Designing a nanobody against BolA

The target is the DNA-binding transcriptional regulator BolA from Acetobacteraceae. All structures and outcomes here are computed predictions, untested in the laboratory.

Target sequence: MGKSQMRLNRMKKIVETALAPQEMAIEDESHRHAHHSAVKHAEIGGGETHYRMVIVSQKFMGMNRVQRSRLVHELLREEFTTGLHALALTLKTPEEYESLPKIRP

Starting nanobody: QVQLQESGGGLVQPGGSLRLSCAASGDLSGVINTGWYRQSPGKQRELVATIFPSGFTFHVYSVKGRFTISRENAKNAWYLQMNSLKPEDTGVYYCHALFRSGEESWGQGTQVTVSS

Computed backbone of the complex, before any changes:
Amino acid sequence: MGKSQMRLNRMKKIVETALAPQEMAIEDESHRHAHHSAVKHAEIGGGETHYRMVIVSQKFMGMNRVQRSRLVHELLREEFTTGLHALALTLKTPEEYESLPKIRP
Amino acid sequence: QVQLQESGGGLVQPGGSLRLSCAASGDLSGVINTGWYRQSPGKQRELVATIFPSGFTFHVYSVKGRFTISRENAKNAWYLQMNSLKPEDTGVYYCHALFRSGEESWGQGTQVTVSS
Repeated sequence: MGKSQMRLNRMKKIVETALAPQEMAIEDESHRHAHHSAVKHAEIGGGETHYRMVIVSQKFMGMNRVQRSRLVHELLREEFTTGLHALALTLKTPEEYESLPKIRP
Repeated sequence: QVQLQESGGGLVQPGGSLRLSCAASGDLSGVINTGWYRQSPGKQRELVATIFPSGFTFHVYSVKGRFTISRENAKNAWYLQMNSLKPEDTGVYYCHALFRSGEESWGQGTQVTVSS
């Protein structure tokens, strides 16, 4: 829907501009909280309330996990005033992201 | 719409200090953060430091402990105090504002040269 794309696009643009990420993925996970015939009534449609984000950026160098989370929440603060309820964040430097090799026999 | 003007650049010796100032004219409504970027010769423009309306500040690792971003109480101005300058800090420094629309405003840049 157009509403879904609007919040996602705003957040994407803000993160890209501020953090210049080497990798970024954003998923709308709002439907994971819907029940069979009941939809949580959050105004209109019930979407765009829960997101999972993976952000890989050199800008996180020297920051601990709390500081990284704080930075992202500050960047997206307006979204929480207009319907965003939760972000599930994975925030890594490129080095940290690449340090997770899988070795197969 | 919003115009930004830097001042305070110059030539200094290694270990020296400079203070950059940014003056904004126009409406800062909707600003997410304000800050400083720099562009070294042959490199892309890079974030140096940013300050949010909440008072939260962020400095990139290479300048942490040496540079301090601040904002004047009257607002519409922010500063970068640069101490313990190194030749690697040489470049053009730009003040910057990011808005909720996703739009950015940039100054014209001020040259900082660190050389003996």

Numbering runs sequentially along each chain, without an antibody scheme. The nanobody sits against a largely helical surface. In CDR1, I32 packs on target I14 and L75. In CDR2, F52 rests on target L71, E74 and L75, F56 lies against R70, L71 and E74, and S54 hydrogen-bonds to E74, while F58 touches target loop residue M63. In CDR3, L98 and E104 meet target T17, and R100 forms a salt bridge with target E78. Framework residues L47 and Y61 contact target K59 and G62, respectively.

Each variant is made from, and compared with, the best design so far, called the incumbent. All substitutions are in the nanobody.

Problem: What does F to Y at position 58 do?

Solution: It is predicted to improve binding, and the variant becomes the incumbent. F58 touches only target M63. Y58 keeps that contact, adds packing on K59 and L71, and hydrogen-bonds to the K59 backbone. The added hydroxyl probably anchors the ring.

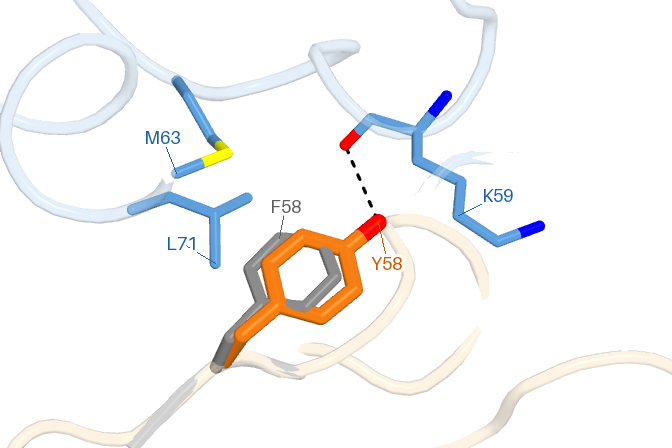
F to Y at position 58 beside target K59, M63 and L71, with the old side chain gray, the new one orange and target residues blue. Here and below, any dashes link polar atoms that lie close in one sampled model; the description keeps to bonds found in a majority of the models.

Problem: How does S to D at position 54 fare?

Solution: Predicted binding is greatly impaired, and no reliable pose emerges. S54 hydrogen-bonds to target E74. Aspartate would replace its hydroxyl with a negative charge, likely repelling the glutamate.

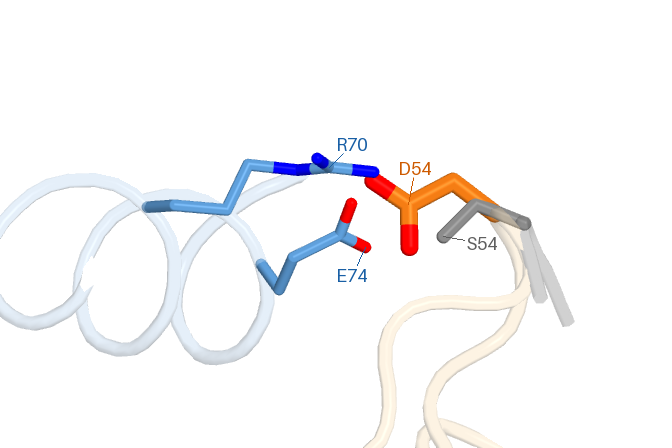
S to D at position 54, laid onto the earlier pose, with target R70 and E74.

Problem: What follows from G to R at position 102, in CDR3?

Solution: This substitution is predicted to impair binding severely. G102 only grazes target K13, and the variant cannot be placed with confidence. A long, positive side chain may be unwelcome near that lysine and target R10.

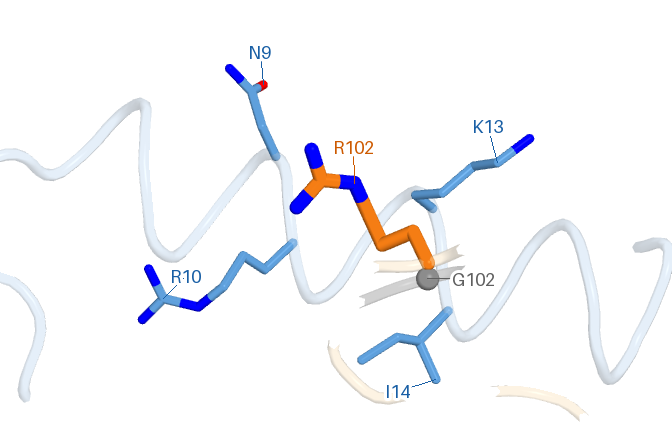
G to R at position 102, with target R10, K13 and I14.

Problem: What happens with F to I at position 52?

Solution: The prediction is for greatly impaired binding, with an uncertain pose. F52 spans target L71, E74 and L75, a surface that smaller, branched isoleucine may cover less well than a flat ring.

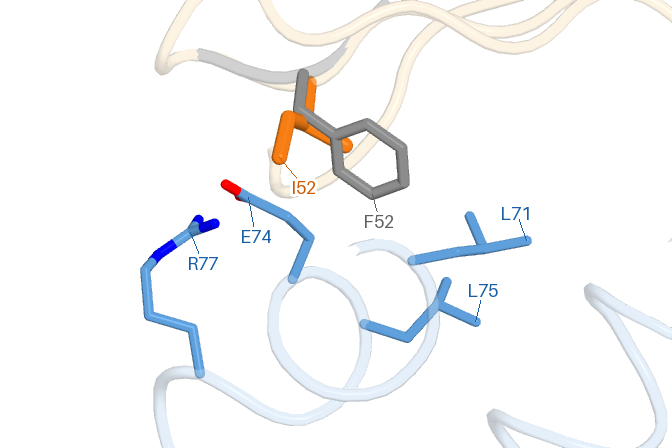
F to I at position 52, laid onto the earlier pose, with target L71, E74 and L75.

Problem: What is the effect of R to S at position 100?

Solution: It is predicted to impair binding. R100's packing and salt bridge with target E78 give way to a hydrogen bond from serine. Elsewhere, nanobody P53 gains contact with target R77, while Y58 loses target L71. The hydrogen bond seems insufficient compensation for a larger side chain.

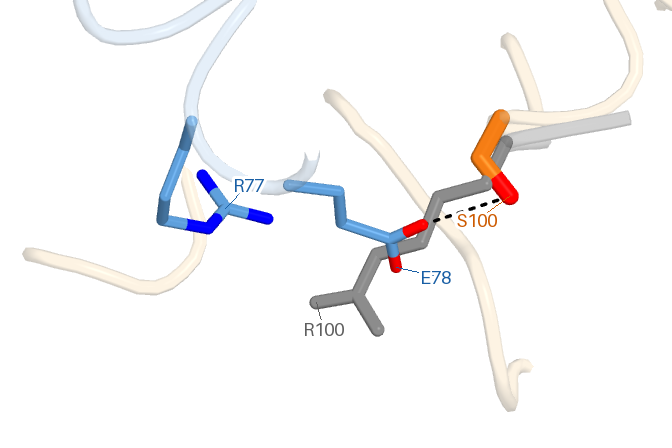
R to S at position 100, with target R77 and E78.

Problem: How does S to N at position 54 compare?

Solution: Modelled binding is heavily impaired, and no trustworthy pose replaces the one in which S54 bonds to target E74. Asparagine is neutral, so charge alone cannot explain both substitutions here. Serine's small size and hydroxyl geometry probably matter.

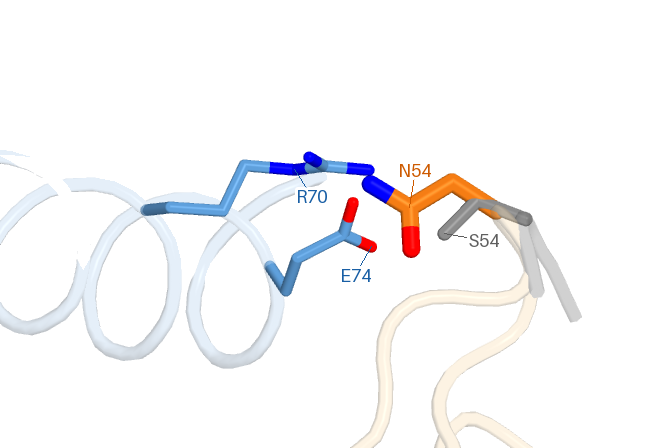
S to N at position 54, laid onto the earlier pose, with target R70 and E74.

Problem: What does F to Y at position 52 do?

Solution: It is predicted to impair binding sharply, leaving the pose unresolved. The ring that packs on target L71, E74 and L75 is retained, so the extra hydroxyl may lack room or a partner.

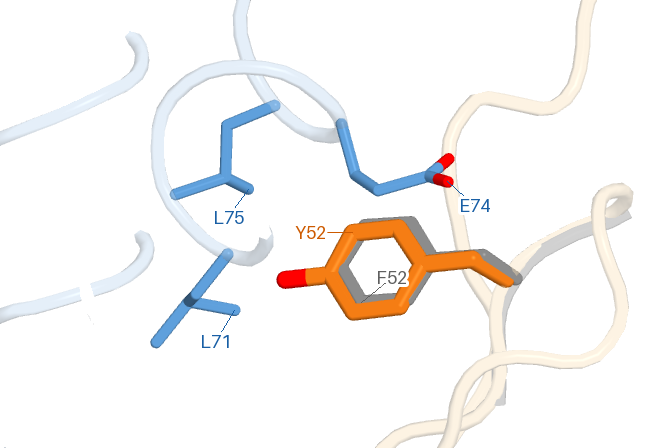
F to Y at position 52, laid onto the earlier pose, with target L71, E74 and L75.

Problem: What comes of I to L at position 32 together with F to W at position 52?

Solution: The pair greatly impairs predicted binding and yields no dependable pose. I32 and F52 both pack on target L75, so reshaping them may crowd that patch. Neither substitution can be blamed alone.

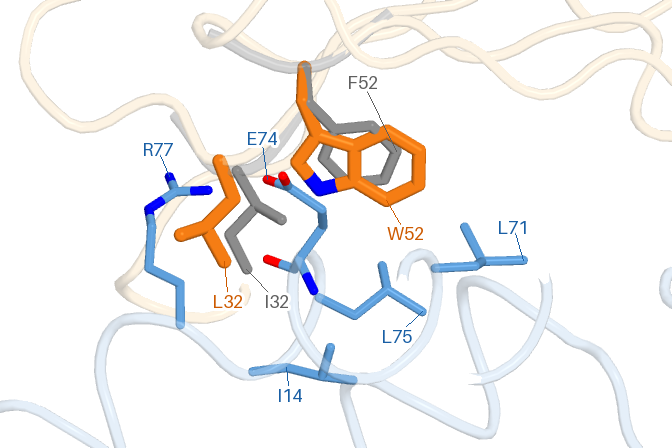
F to W at position 52 and I to L at position 32, laid onto the earlier pose, with target I14, L71, E74 and L75.

Problem: How does I to V at position 32 fare?

Solution: It is predicted to improve binding greatly and joins Y58 in the incumbent. I32 contacts target I14 and L75. V32 keeps only L75, while nanobody L98 picks up I14. Removing one carbon may let the surfaces settle together better.

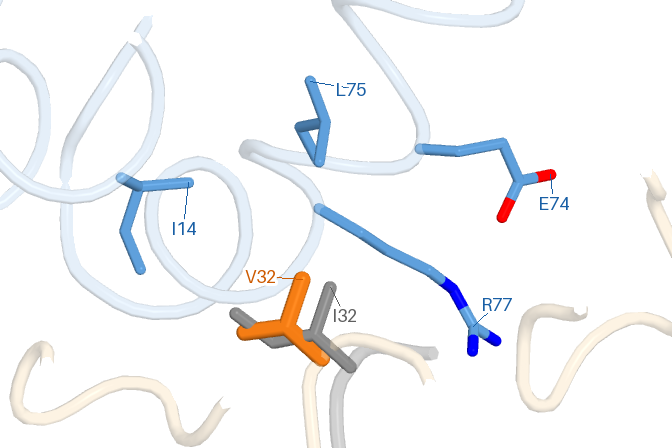
I to V at position 32, with target I14, E74 and L75.

Problem: What about V to N at position 32?

Solution: Binding is predicted to be impaired. Valine's packing on target L75 becomes a hydrogen bond to that residue's backbone, and nanobody Y37 gains one to the backbone of target T17. Compact nonpolar packing appears more valuable here than these bonds.

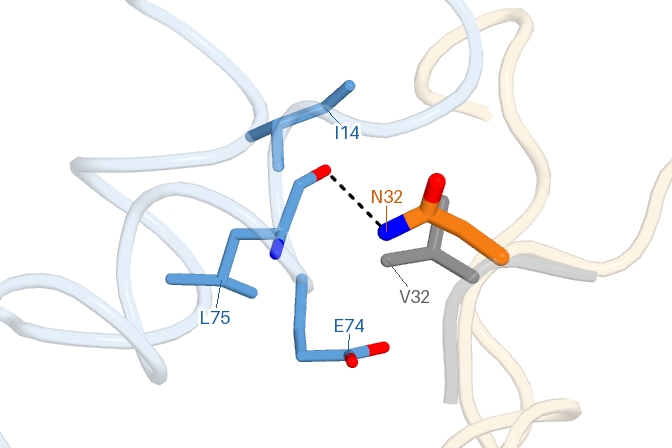
V to N at position 32, with target I14, E74 and L75.

Problem: What follows from R to E at position 100?

Solution: The variant is predicted to impair binding drastically and has no credible pose. In the incumbent, R100 packs on target E78, now without the salt bridge. Glutamate would bring a negative charge toward E78 and neighbouring E79, probably causing repulsion.

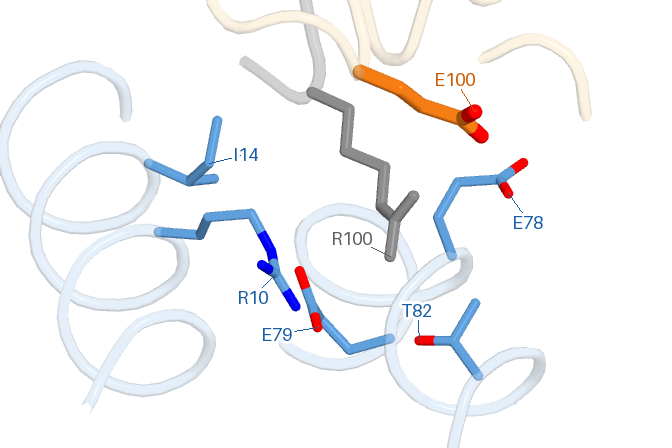
R to E at position 100, laid onto the earlier pose, with target E78 and E79.

Problem: What does L to F at position 98 do?

Solution: Predicted binding is strongly impaired. L98 packs on target I14 and T17, and F98 keeps both while adding K13. These contacts do not explain the loss, though the rigid ring may fit awkwardly.

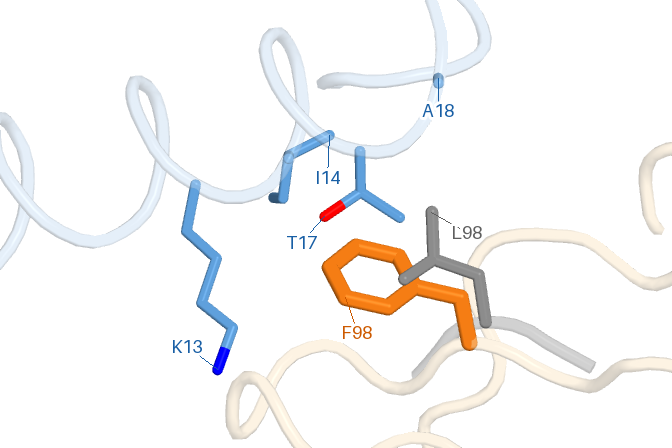
L to F at position 98, with target K13, I14 and T17.

Problem: What happens with F to Y at position 56 plus R to L at position 100?

Solution: Together they are predicted to impair binding severely, and the placement becomes unreliable. The hydroxyl could disturb F56's fit against target R70, L71 and E74, and leucine offers target E78 no polar partner. Their effects cannot be separated.

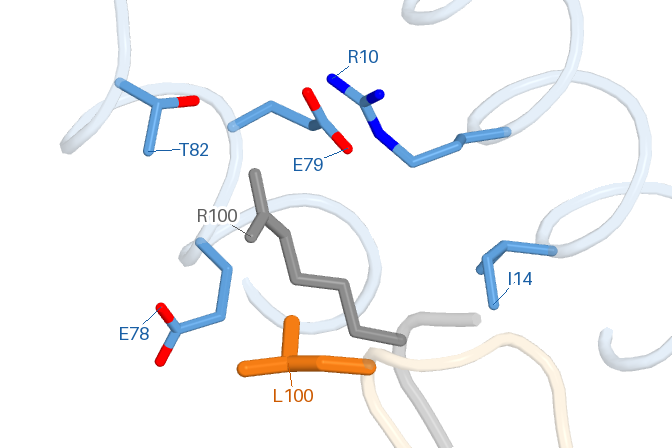
R to L at position 100, laid onto the earlier pose, with target E78 and E79.

Problem: What comes of N to W at position 33 plus R to H at position 100?

Solution: The pair is predicted to improve binding, and both enter the incumbent. In CDR1, N33 hardly reaches target L75, whereas W33 packs on L75 and A18. H100 packs on target E78, as arginine does. Added hydrophobic coverage is a plausible reason, but neither substitution is tested alone.

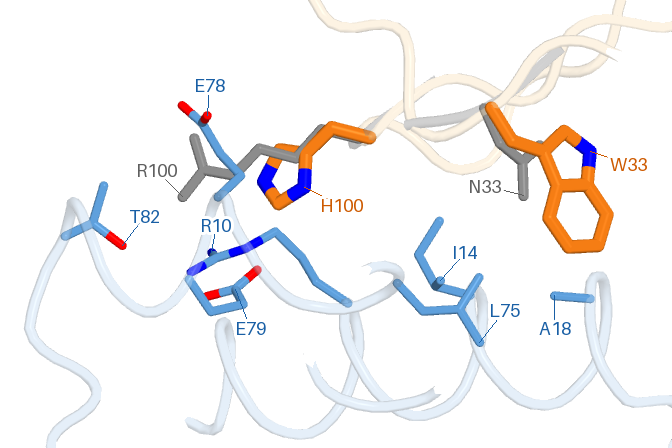
R to H at position 100 and N to W at position 33, with target A18, L75 and E78.

Problem: How does G to S at position 102 fare?

Solution: Predicted binding is essentially unchanged, so the incumbent stays. G102 brushes target K13 and I14, while S102 packs on K13. A small side chain seems tolerated without adding much.

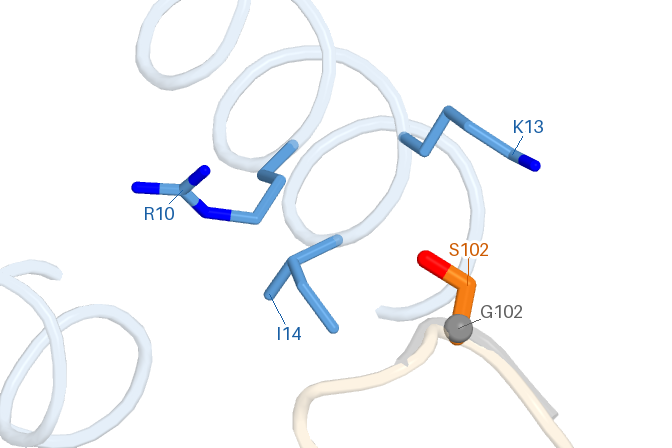
G to S at position 102, with target R10, K13 and I14.

Problem: What is the effect of F to H at position 56 with F to L at position 99?

Solution: A large impairment of binding is predicted, with no convincing pose. F56 packs on target R70, L71 and E74, whereas F99 in CDR3 scarcely touches target I14. The smaller, polar histidine may pack poorly, or leucine may alter CDR3's shape, and either could be responsible.

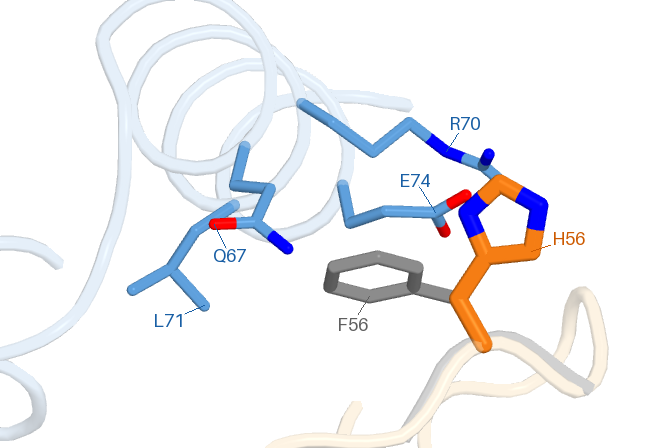
F to H at position 56, laid onto the earlier pose, with target R70, L71 and E74.

The best design overall carries V32, W33, Y58 and H100. It is predicted to improve binding greatly over the start, and its modelled interface is confident.

Final nanobody: QVQLQESGGGLVQPGGSLRLSCAASGDLSGVVWTGWYRQSPGKQRELVATIFPSGFTYHVYSVKGRFTISRENAKNAWYLQMNSLKPEDTGVYYCHALFHSGEESWGQGTQVTVSS

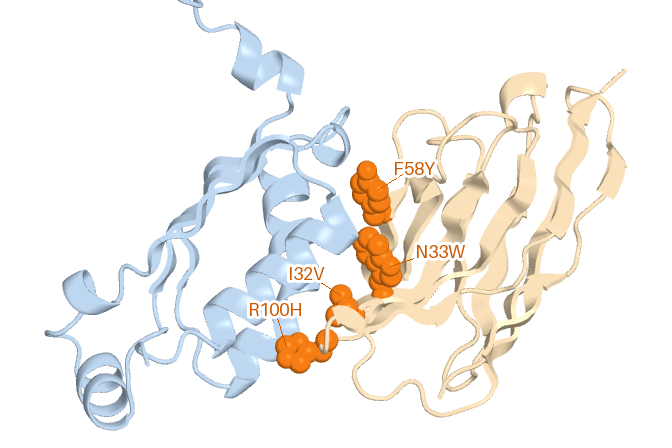
The final complex, with the target pale blue, the nanobody pale orange and side chains that differ from the start as orange spheres.

The predictions favor closely fitted nonpolar coverage of target I14, A18, L71 and L75. On the nanobody, that means compact valine at 32, phenylalanine at 52 and leucine at 98. Tryptophan at 33 and phenylalanine at 56 extend the coverage, although both are varied only in pairs.

Around this patch, the predictions favor serine at nanobody position 54 for target E74, tyrosine at 58 for the target K59 backbone, and arginine or, alongside W33, histidine at 100 for target E78. In the final model, nanobody L47, Y61 and K64 also engage the target's K59 to G62 stretch. Avoid acidic residues facing target E74 or E78, asparagine at nanobody positions 32 or 54, phenylalanine at 98 and arginine at 102. Extra contacts alone do not ensure better predicted binding.